# A minibinder against a bacterial ribose-5-phosphate isomerase domain protein

A tyrosine on one of the target's strands lies between a helix and a strand of the binder, touching both. The target is a bacterial ribose-5-phosphate isomerase C-terminal domain-containing protein, and the binder is an 82-residue miniprotein.

Target sequence: MILHALEKVASEKGFSVDNYGMYSAEDQCQLTYVQVGILAAVLLNAGAADYVITGCGTGEGAMLACNSFPGVICGHVEDALDAYTFAQINDGNAIAIPFAKGFGWGGELNLEYIFEKLFAEESGQGYPRERAVPEQRNKRILDEVKK

Starting binder: SELRRFDRLARRRGFVIFFDENGNIVRIRRYRRGGDDDDDEDITPEEVLEMARQLAEAFRELNNENDDDDDDGAFLMIVRRR

Co-folded model of the target and the binder:
């Protein structure tokens, strides 16, 4: 469900998607969220990936692990509003999606909306727009603090 | 210790992770080799993708062998612009 929604939105934008774990609910060879954080940090900091889409049951473990590394700014995203505001306010490069609660009726649409809004505009343009400059400043400070 | 496990697995595959002054992962190459004067591009993005794939596979195999069960599986997908 998640991979399909991501691939659909990415194809519309001309982006490539790679999957490094959990190919199905029956996949017995899964990554832990700590391992995901390490791999995400390597991929993003080396310039091999432009964005990371991750998650775990609550999404918190994946988010915390990713955010333990400099160069990774990961937001916890449950819906399209989260995705849009995180992208524009915080200008991050990763999101963590919770999946233990399920996605409910229309969950495939919610996931598509998440990715549509995550990538709808160039990242870091502010929300509201008049807040762009202070938000961009805070992002630079946050990058410095994460050392 | 998980970061040390990651580093050990990378070293077994000929990779050494290098951190800059800010703590960013900046470079991946053999750190302990004398003569690291290849070029400034120690490893290409494509090589990083392959290394990440190999390390992810190794992690999954290790998780499958351990008694630590499957408390919280996680997924990792990446997006690349062309």
């Amino acid at each position: 469900m998640i991979l399909h929604a991501l691939e659909k939105v990415a194809s519309e934008k001309g982006f490539s998607v790679d999957n490094y774990g959990m190919y199905s609910a029956e996949d017995q060879c899964q990554l832990t969220y700590v391992q995901v954080g390490i791999l995400a940090a390597v991929l993003l900091n080396a310039g091999a990936a432009d964005y990371v889409i991750t998650g775990c049951g609550t999404g918190e473990g994946a988010m915390l692990a990713c955010n333990s590394f400099p160069g990774v700014i990961c937001g916890h995203v449950e819906d399209a509003l989260d995705a849009y505001t995180f992208a524009q306010i915080n200008d991050g490069n990763a999101i963590a999606i919770p999946f233990a609660k399920g996605f409910g009726w229309g969950g495939e649409l919610n996931l598509e909306y998440i990715f549509e809004k995550l990538f709808a505009e160039e990242s870091g343009q502010g929300y509201p727009r008049e807040r762009a400059v202070p938000e961009q400043r805070n992002k630079r400070i946050l990058d410095e603090v994460k050392k | 210790s998980e970061l040390r496990r990651f580093d050990r697995l990378a070293r077994r595959r000929g990779f050494v992770i290098f951190f800059d002054e800010n703590g960013n992962i900046v470079r991946i190459r053999r750190y302990r080799r004398g003569g690291d004067d290849d070029d400034d591009e120690d490893i290409t993005p494509e090589e990083v993708l392959e290394m990440a794939r190999q390390l992810a596979e190794a992690f999954r195999e290790l998780n499958n062998e351990n008694d630590d069960d499957d408390d919280d599986g996680a997924f990792l997908m990446i997006v690349r612009r062309r």

All structures and binding effects here were computed rather than measured, so however reasonable they look, they remain predictions. Each variant was compared with the template, the best design up to that point. Replacements always refer to the binder.

## The helices and the third strand

The first variant combined F59Y, A74S and F75I. Phe59, in the second helix, touched target Leu31, Gln35 and Leu39; loop residue Ala74 lay against target Tyr33 and Val36; and Phe75, in the third strand, sat among target Ile2, Met22, Ile53 and Phe99. Predicted binding was about the same. Ser74 added a hydrogen bond to the Tyr33 backbone, while Ile75 lost Ile53 but kept its backbone bonds, so small gains and losses may have cancelled.

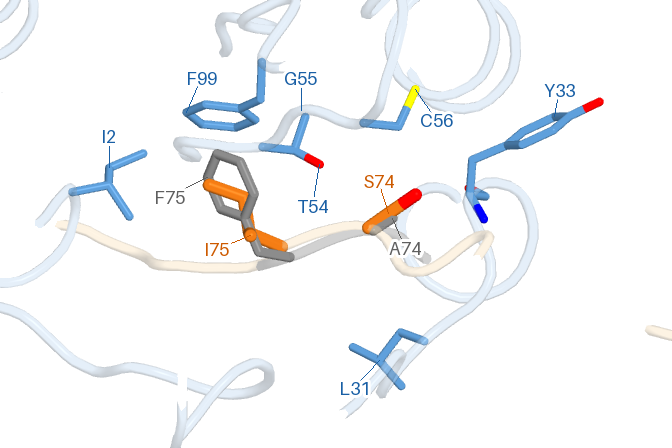
F75I and A74S near target Ile2, Leu31, Tyr33 and Phe99, with old side chains gray, new ones orange and target residues blue. These views use one predicted model apiece and draw its polar contacts as dashes; the text goes by what most predictions agree on, which may be fewer bonds.

Next came E2S, G73E and M77F. Glu2, in the first helix, touched target Val34 and Ile38 and hydrogen-bonded to Gln35. Gly73 only grazed the target, and Met77 rested against its Ile2, Leu3, Leu6 and Asn19. The variant came out level in the prediction. Ser2 lost steady contact, Glu73 reached target Gln30, and Phe77 filled the methionine's largely hydrophobic site.

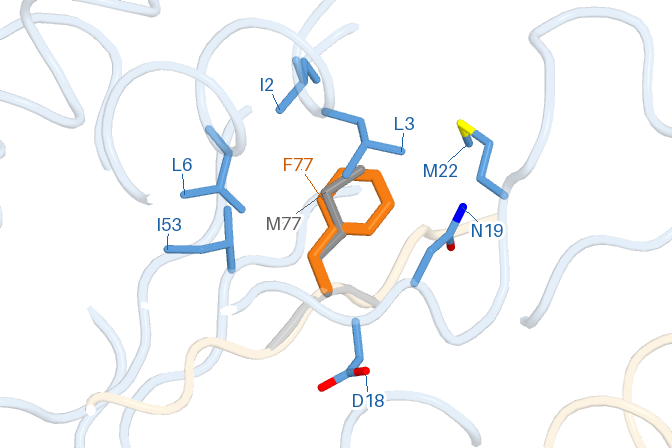
M77F among target Ile2, Leu3, Leu6 and Ile53.

E2Q alone removed the charge from the residue bonded to target Gln35. Predicted binding hardly moved. Gln2 touched only Val34, suggesting that the hydrogen bond contributed little.

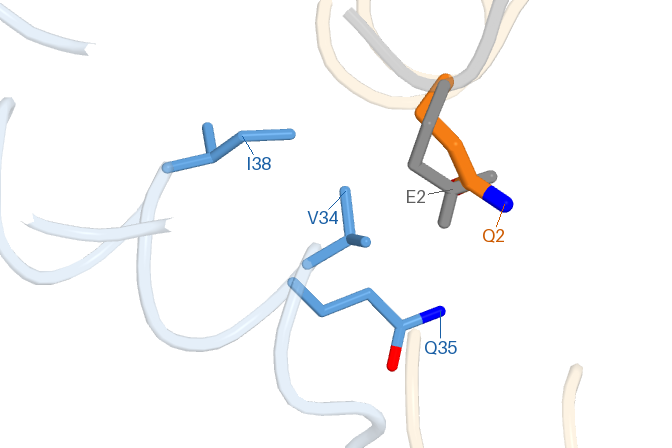
E2Q beside target Val34, Gln35 and Ile38.

Another variant joined N22L, F59I and M77F. Loop residue Asn22 had touched target Lys147, Phe59 the patch around Leu31, and Met77 the one around Leu6. The prediction was again essentially unchanged. Leu22 made no steady contact and Ile59 lost Leu39, while Phe77 kept the methionine's partners. Position 77 appeared to accept either hydrophobic side chain.

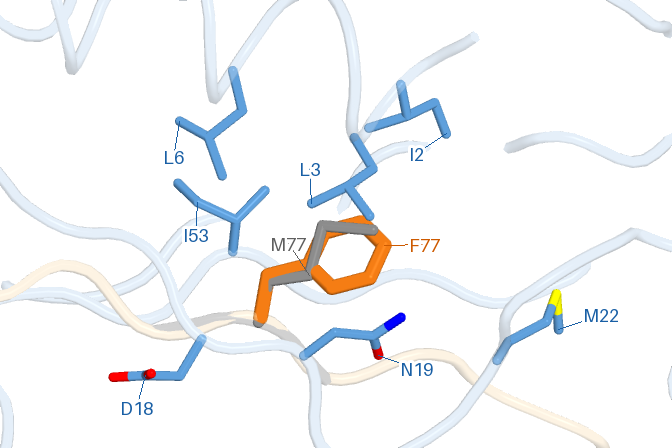
M77F with target Leu3, Leu6, Asn19 and Ile53.

N63H, D72P and R80E were tested together. Asn63 hydrogen-bonded to target Gln35 and the Gln30 backbone, Asp72 touched target Tyr33, and Arg80 formed a salt bridge with target Asp18. Predicted binding was weaker, and the complex could not be modelled reliably. Glu80 might repel Asp18, proline might distort the loop, or histidine might spoil the bonds at 63; the causes could not be separated.

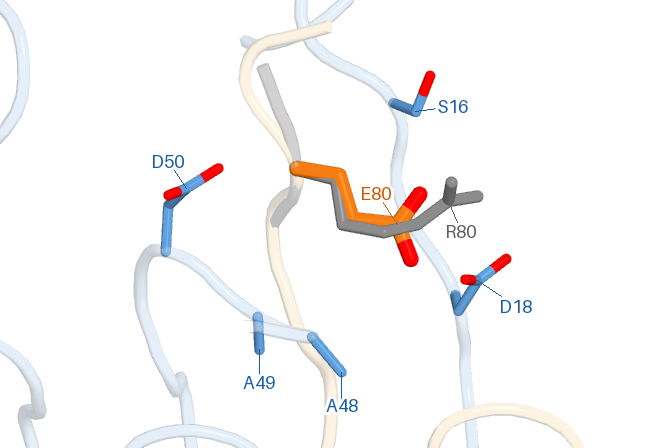
R80E near target Ser16, Asp18 and Asp50.

R60H, R80Q and R82K replaced three arginines. Arg60, in the second helix, lay along target Cys29, Gln30 and Leu31, bonding to the Cys29 backbone. Arg80 paired with target Asp18, and Arg82 bonded to the target's Gly14 backbone. This variant kept pace with the template in the prediction. His60 touched only Cys29, Lys82 made glancing contact, and Gln80 traded the salt bridge for a bond to the target's Ala48 backbone. That bridge seemed dispensable here.

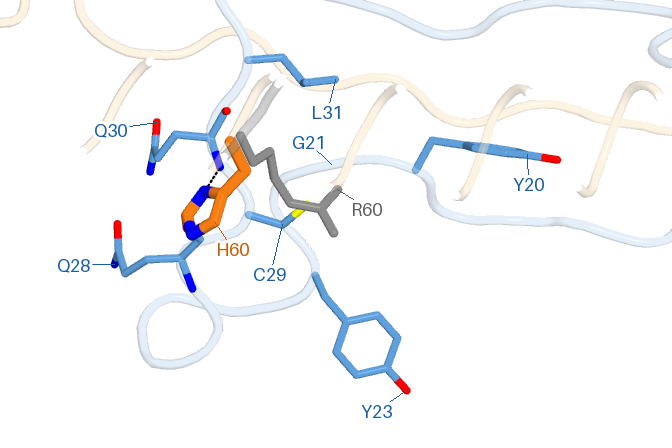
R60H beside target Cys29, Gln30 and Leu31.

## The tail and the loops

R81I changed a residue near the binder's C-terminus that touched target Phe15 and Asp50. It made no appreciable difference to predicted binding. Ile81 kept both contacts and the backbone bond to Asp50, so the positive charge was probably unnecessary.

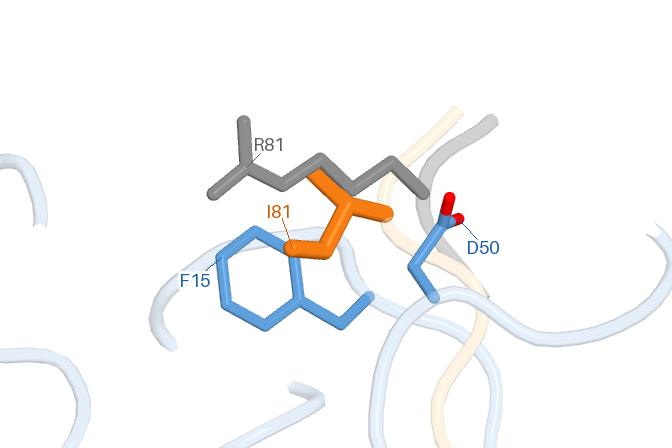
R81I against target Phe15 and Asp50.

N24A shortened a loop residue resting on target Pro70. The two designs were about even in the prediction. Alanine still reached the proline, implying that a small side chain sufficed.

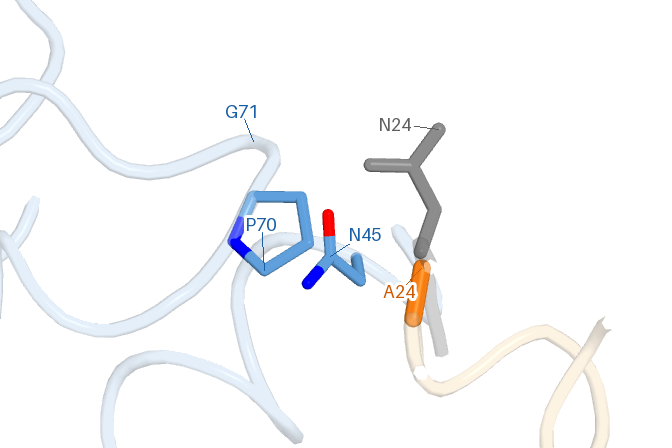
N24A near target Asn45 and Pro70.

G23N gave a side chain to the neighbouring glycine, which barely brushed target Pro70. Predicted binding was stronger, and this variant became the template. Asn23 only grazed target Phe69 and Pro70, so contacts did not explain the gain; a change in the loop's preferred shape is one possibility.

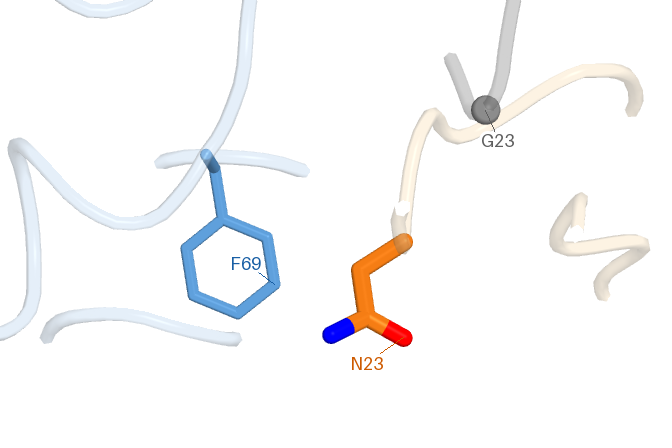
G23N near target Phe69, with the old binder laid onto the new pose.

L49R, N64R and R81F followed. In the second helix, Leu49 touched target Ala48 and Asn64 touched target Cys29, while Arg81 lay against Phe15 and Asp50. The variant came out ahead in the prediction, and all three replacements were carried forward. Arg49 added a hydrogen bond to the Ala48 backbone, Arg64 kept Cys29, and Phe81 additionally reached target Tyr51 and Phe119. A ring plausibly suited that aromatic cluster, which isoleucine had not fully reached, but no single replacement could be credited.

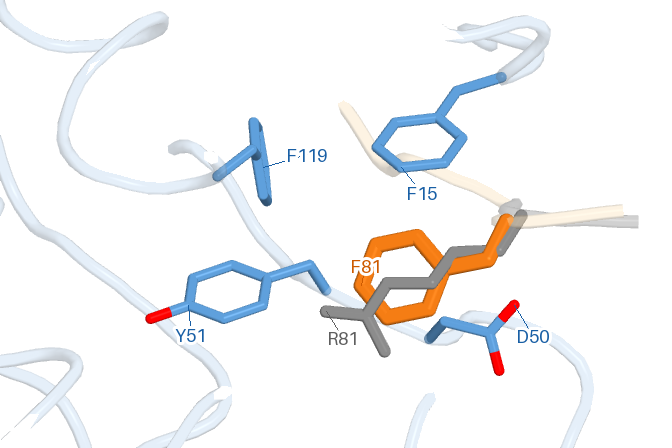
R81F among target Phe15, Asp50, Tyr51 and Phe119.

I25F, D70N and R82N altered three loop positions. In this template Ile25 touched target Val42, Asp70 had no steady partner, and Arg82 skimmed target Gly14, Ser16 and Asp50. Stronger binding was predicted, making this the new template. Phe25 lay on target Asn45 and Ala46, and binder Phe19 gained target Val42 and Phe69. Asn70 hydrogen-bonded to target Gln30 and the Ala25 backbone, and Asn82 to target Ser16 and the Gly14 backbone. Both the packing and the new bonds may have helped.

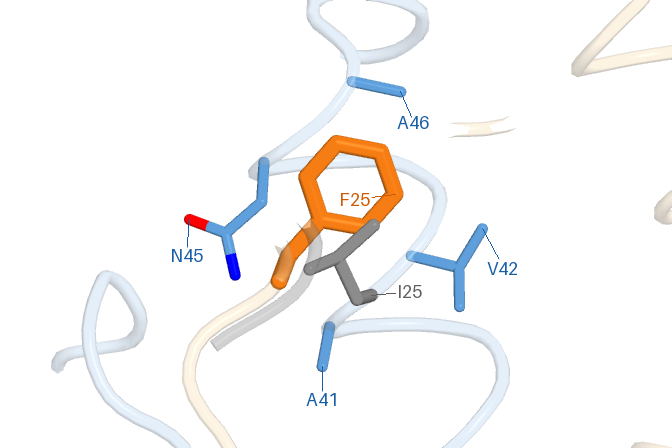
I25F beside target Val42, Asn45 and Ala46.

## The second helix and the flanking loops

A52Y put a large ring on the second helix, where Ala52 touched target Tyr20 and Leu43. Predicted binding was far weaker. Tyr52 reached target Leu39 and Val42 but lost Tyr20, while binder Phe19 and Asn23 lost target Phe69 and binder Pro45 lost target Ala48. The ring was probably too bulky for the helix to sit as before.

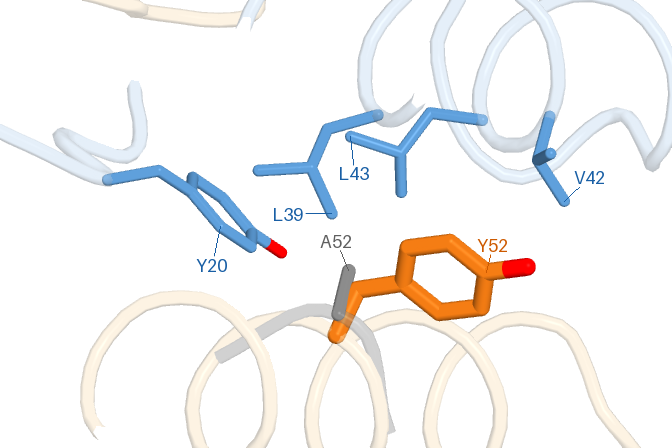
A52Y among target Tyr20, Leu39, Val42 and Leu43.

D37E lengthened an acidic loop residue with no steady target contact. The prediction stayed much the same. Glu37 also found no partner, as might be expected away from the interface.

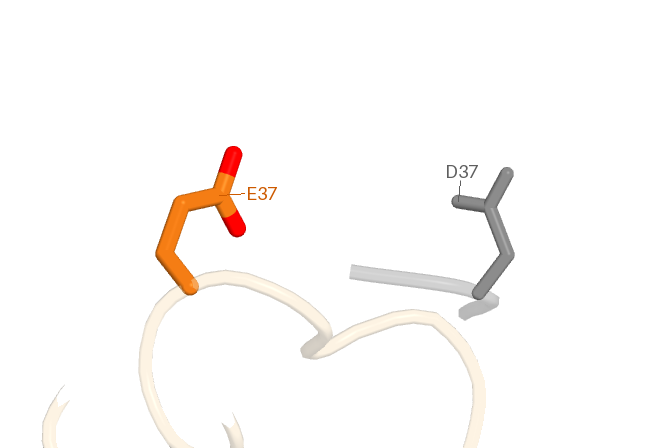
D37E with the old binder laid onto the new pose and no target residue close enough to draw.

N24R, A52I and D72G were combined next. Asn24 rested on target Pro70 and Ala52 on Tyr20 and Leu43, while Asp72 now touched target Thr32 and shared a backbone bond with Tyr33. The variant came out behind in the prediction. Arg24 kept Pro70 and Ile52 added Leu39 and Val42, but Gly72 lost steady contact. Binder Phe19 and Asn23 left their target partners, suggesting a shift in how the binder sat.

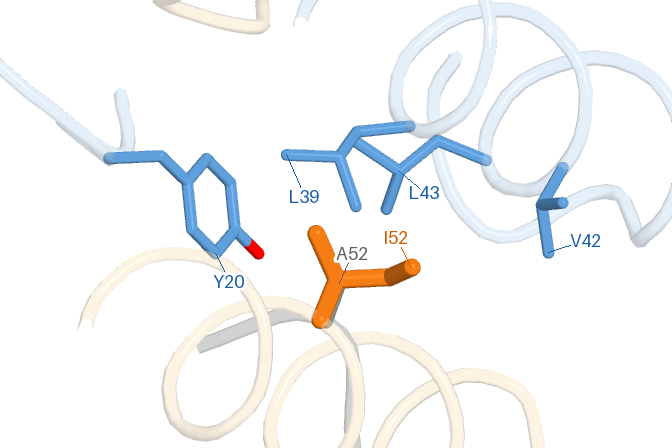
A52I with target Tyr20, Leu39, Val42 and Leu43.

N22H, N24R and A52I kept Asp72 and instead changed Asn22, which only brushed target Pro70 and Lys147, along with Asn24 on Pro70 and Ala52 on Tyr20 and Leu43. Here too, predicted binding was weaker. His22 had no steady contact, Arg24 touched Pro70 and Lys147, and the Phe19 and Asn23 contacts vanished again. Either shared replacement could have been responsible.

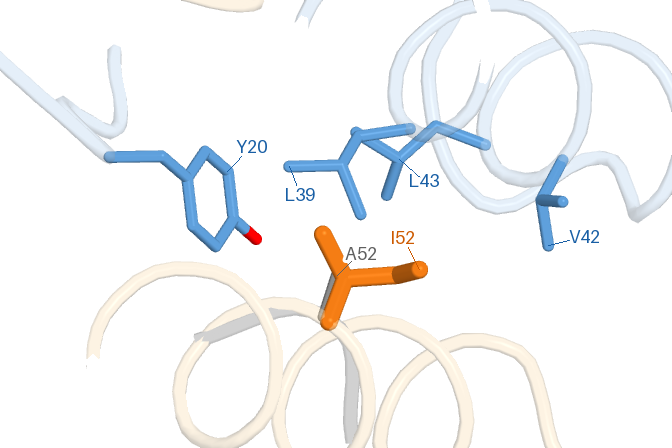
A52I between target Tyr20 and Leu39, Val42 and Leu43.

N24R was then tested alone at the contact with target Pro70. It fell behind in the prediction. Arginine still touched the proline, but binder Phe19 and Asn23 lost their contacts. A long cationic side chain near target Lys147 may have unsettled this region. Since N24R was harmful by itself, the preceding two losses could not be pinned on Ile52.

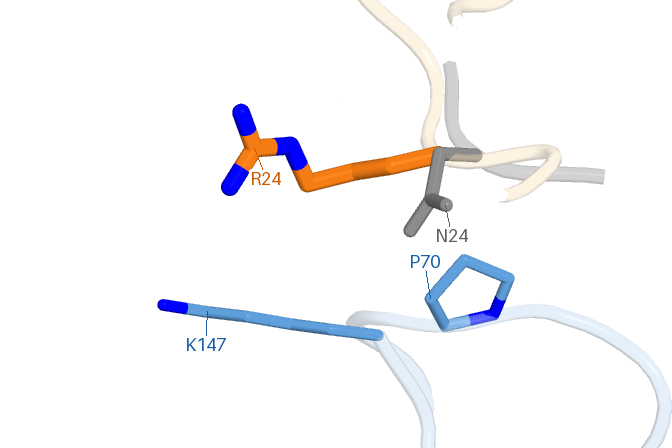
N24R near target Pro70 and Lys147.

N24R was also joined with D72G and G73A. Besides Asn24 on Pro70 and Asp72 on Thr32 and Tyr33, this changed Gly73, which grazed many target residues, including Gln30, Gly55 and Phe99. Much weaker binding was predicted. Arg24 sat close to the like charge of Lys147, Gly72 kept only its backbone bond, and Ala73 touched Gln30. The drop exceeded that of N24R alone, so the loop changes probably added a cost, although G73E had been tolerated in an earlier combination.

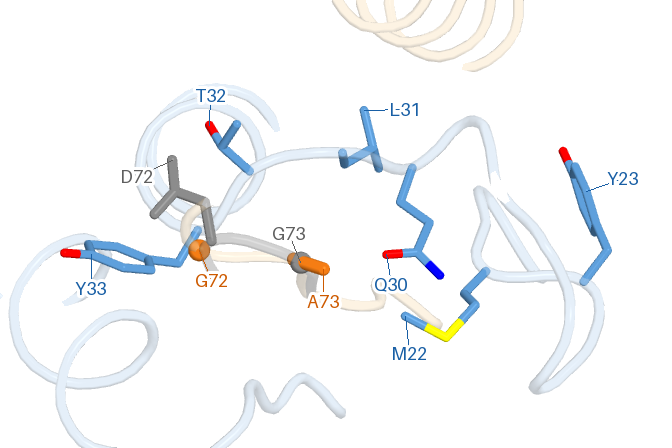
G73A and D72G beside target Gln30, Leu31, Thr32 and Tyr33.

R60V replaced an arginine that, in this template, formed a salt bridge with target Asp27 as well as bonding to the Cys29 backbone. Predicted binding weakened. Val60 still touched Cys29, Gln30 and Leu31 but made neither polar interaction. The salt bridge may have been the difference, since His60 had been tolerated in a template without it. The Phe19 and Asn23 contacts disappeared here too, so their loss was not specific to Arg24.

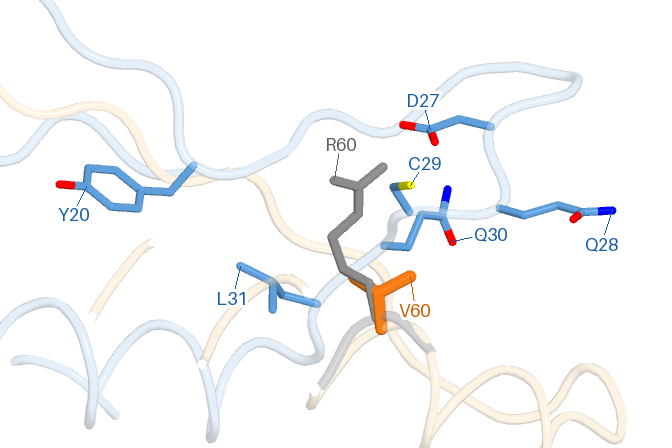
R60V near target Asp27, Cys29, Gln30 and Leu31.

## The interface as a whole

The best design carried G23N, I25F, L49R, N64R, D70N, R81F and R82N. It came out far ahead of the start in the prediction, with a confidently modelled interface.

Final binder: SELRRFDRLARRRGFVIFFDENNNFVRIRRYRRGGDDDDDEDITPEEVREMARQLAEAFRELNRENDDDNDDGAFLMIVRFN

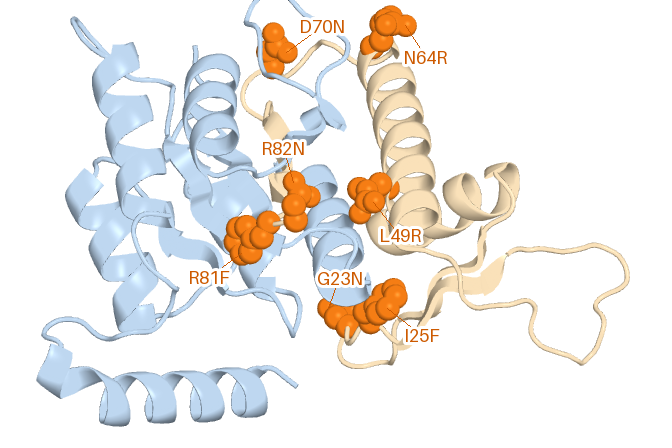
The final complex, with the target pale blue, the binder pale orange and side chains that differ from the start as orange spheres.

The modelled interface rested on binder residues 75 to 80, whose backbone paired with target strands on both sides, and on helices covering target Tyr20, Leu31, Ile38, Leu39 and Val42. Hydrophobic side chains filled positions 75 to 79, with some latitude at 75 and 77.

The predictions favored alanine at binder position 52, arginine at 60 facing target Asp27, and asparagine at 23. As parts of combinations, they also favored phenylalanine at 25 and 81, arginine at 49 and 64, and hydrogen-bonding asparagines at 70 and 82. They argued against tyrosine at 52, arginine at 24 and valine at 60. Less certainly, they argued against changing Asp72 and Gly73 together, or placing an acid at 80 opposite target Asp18.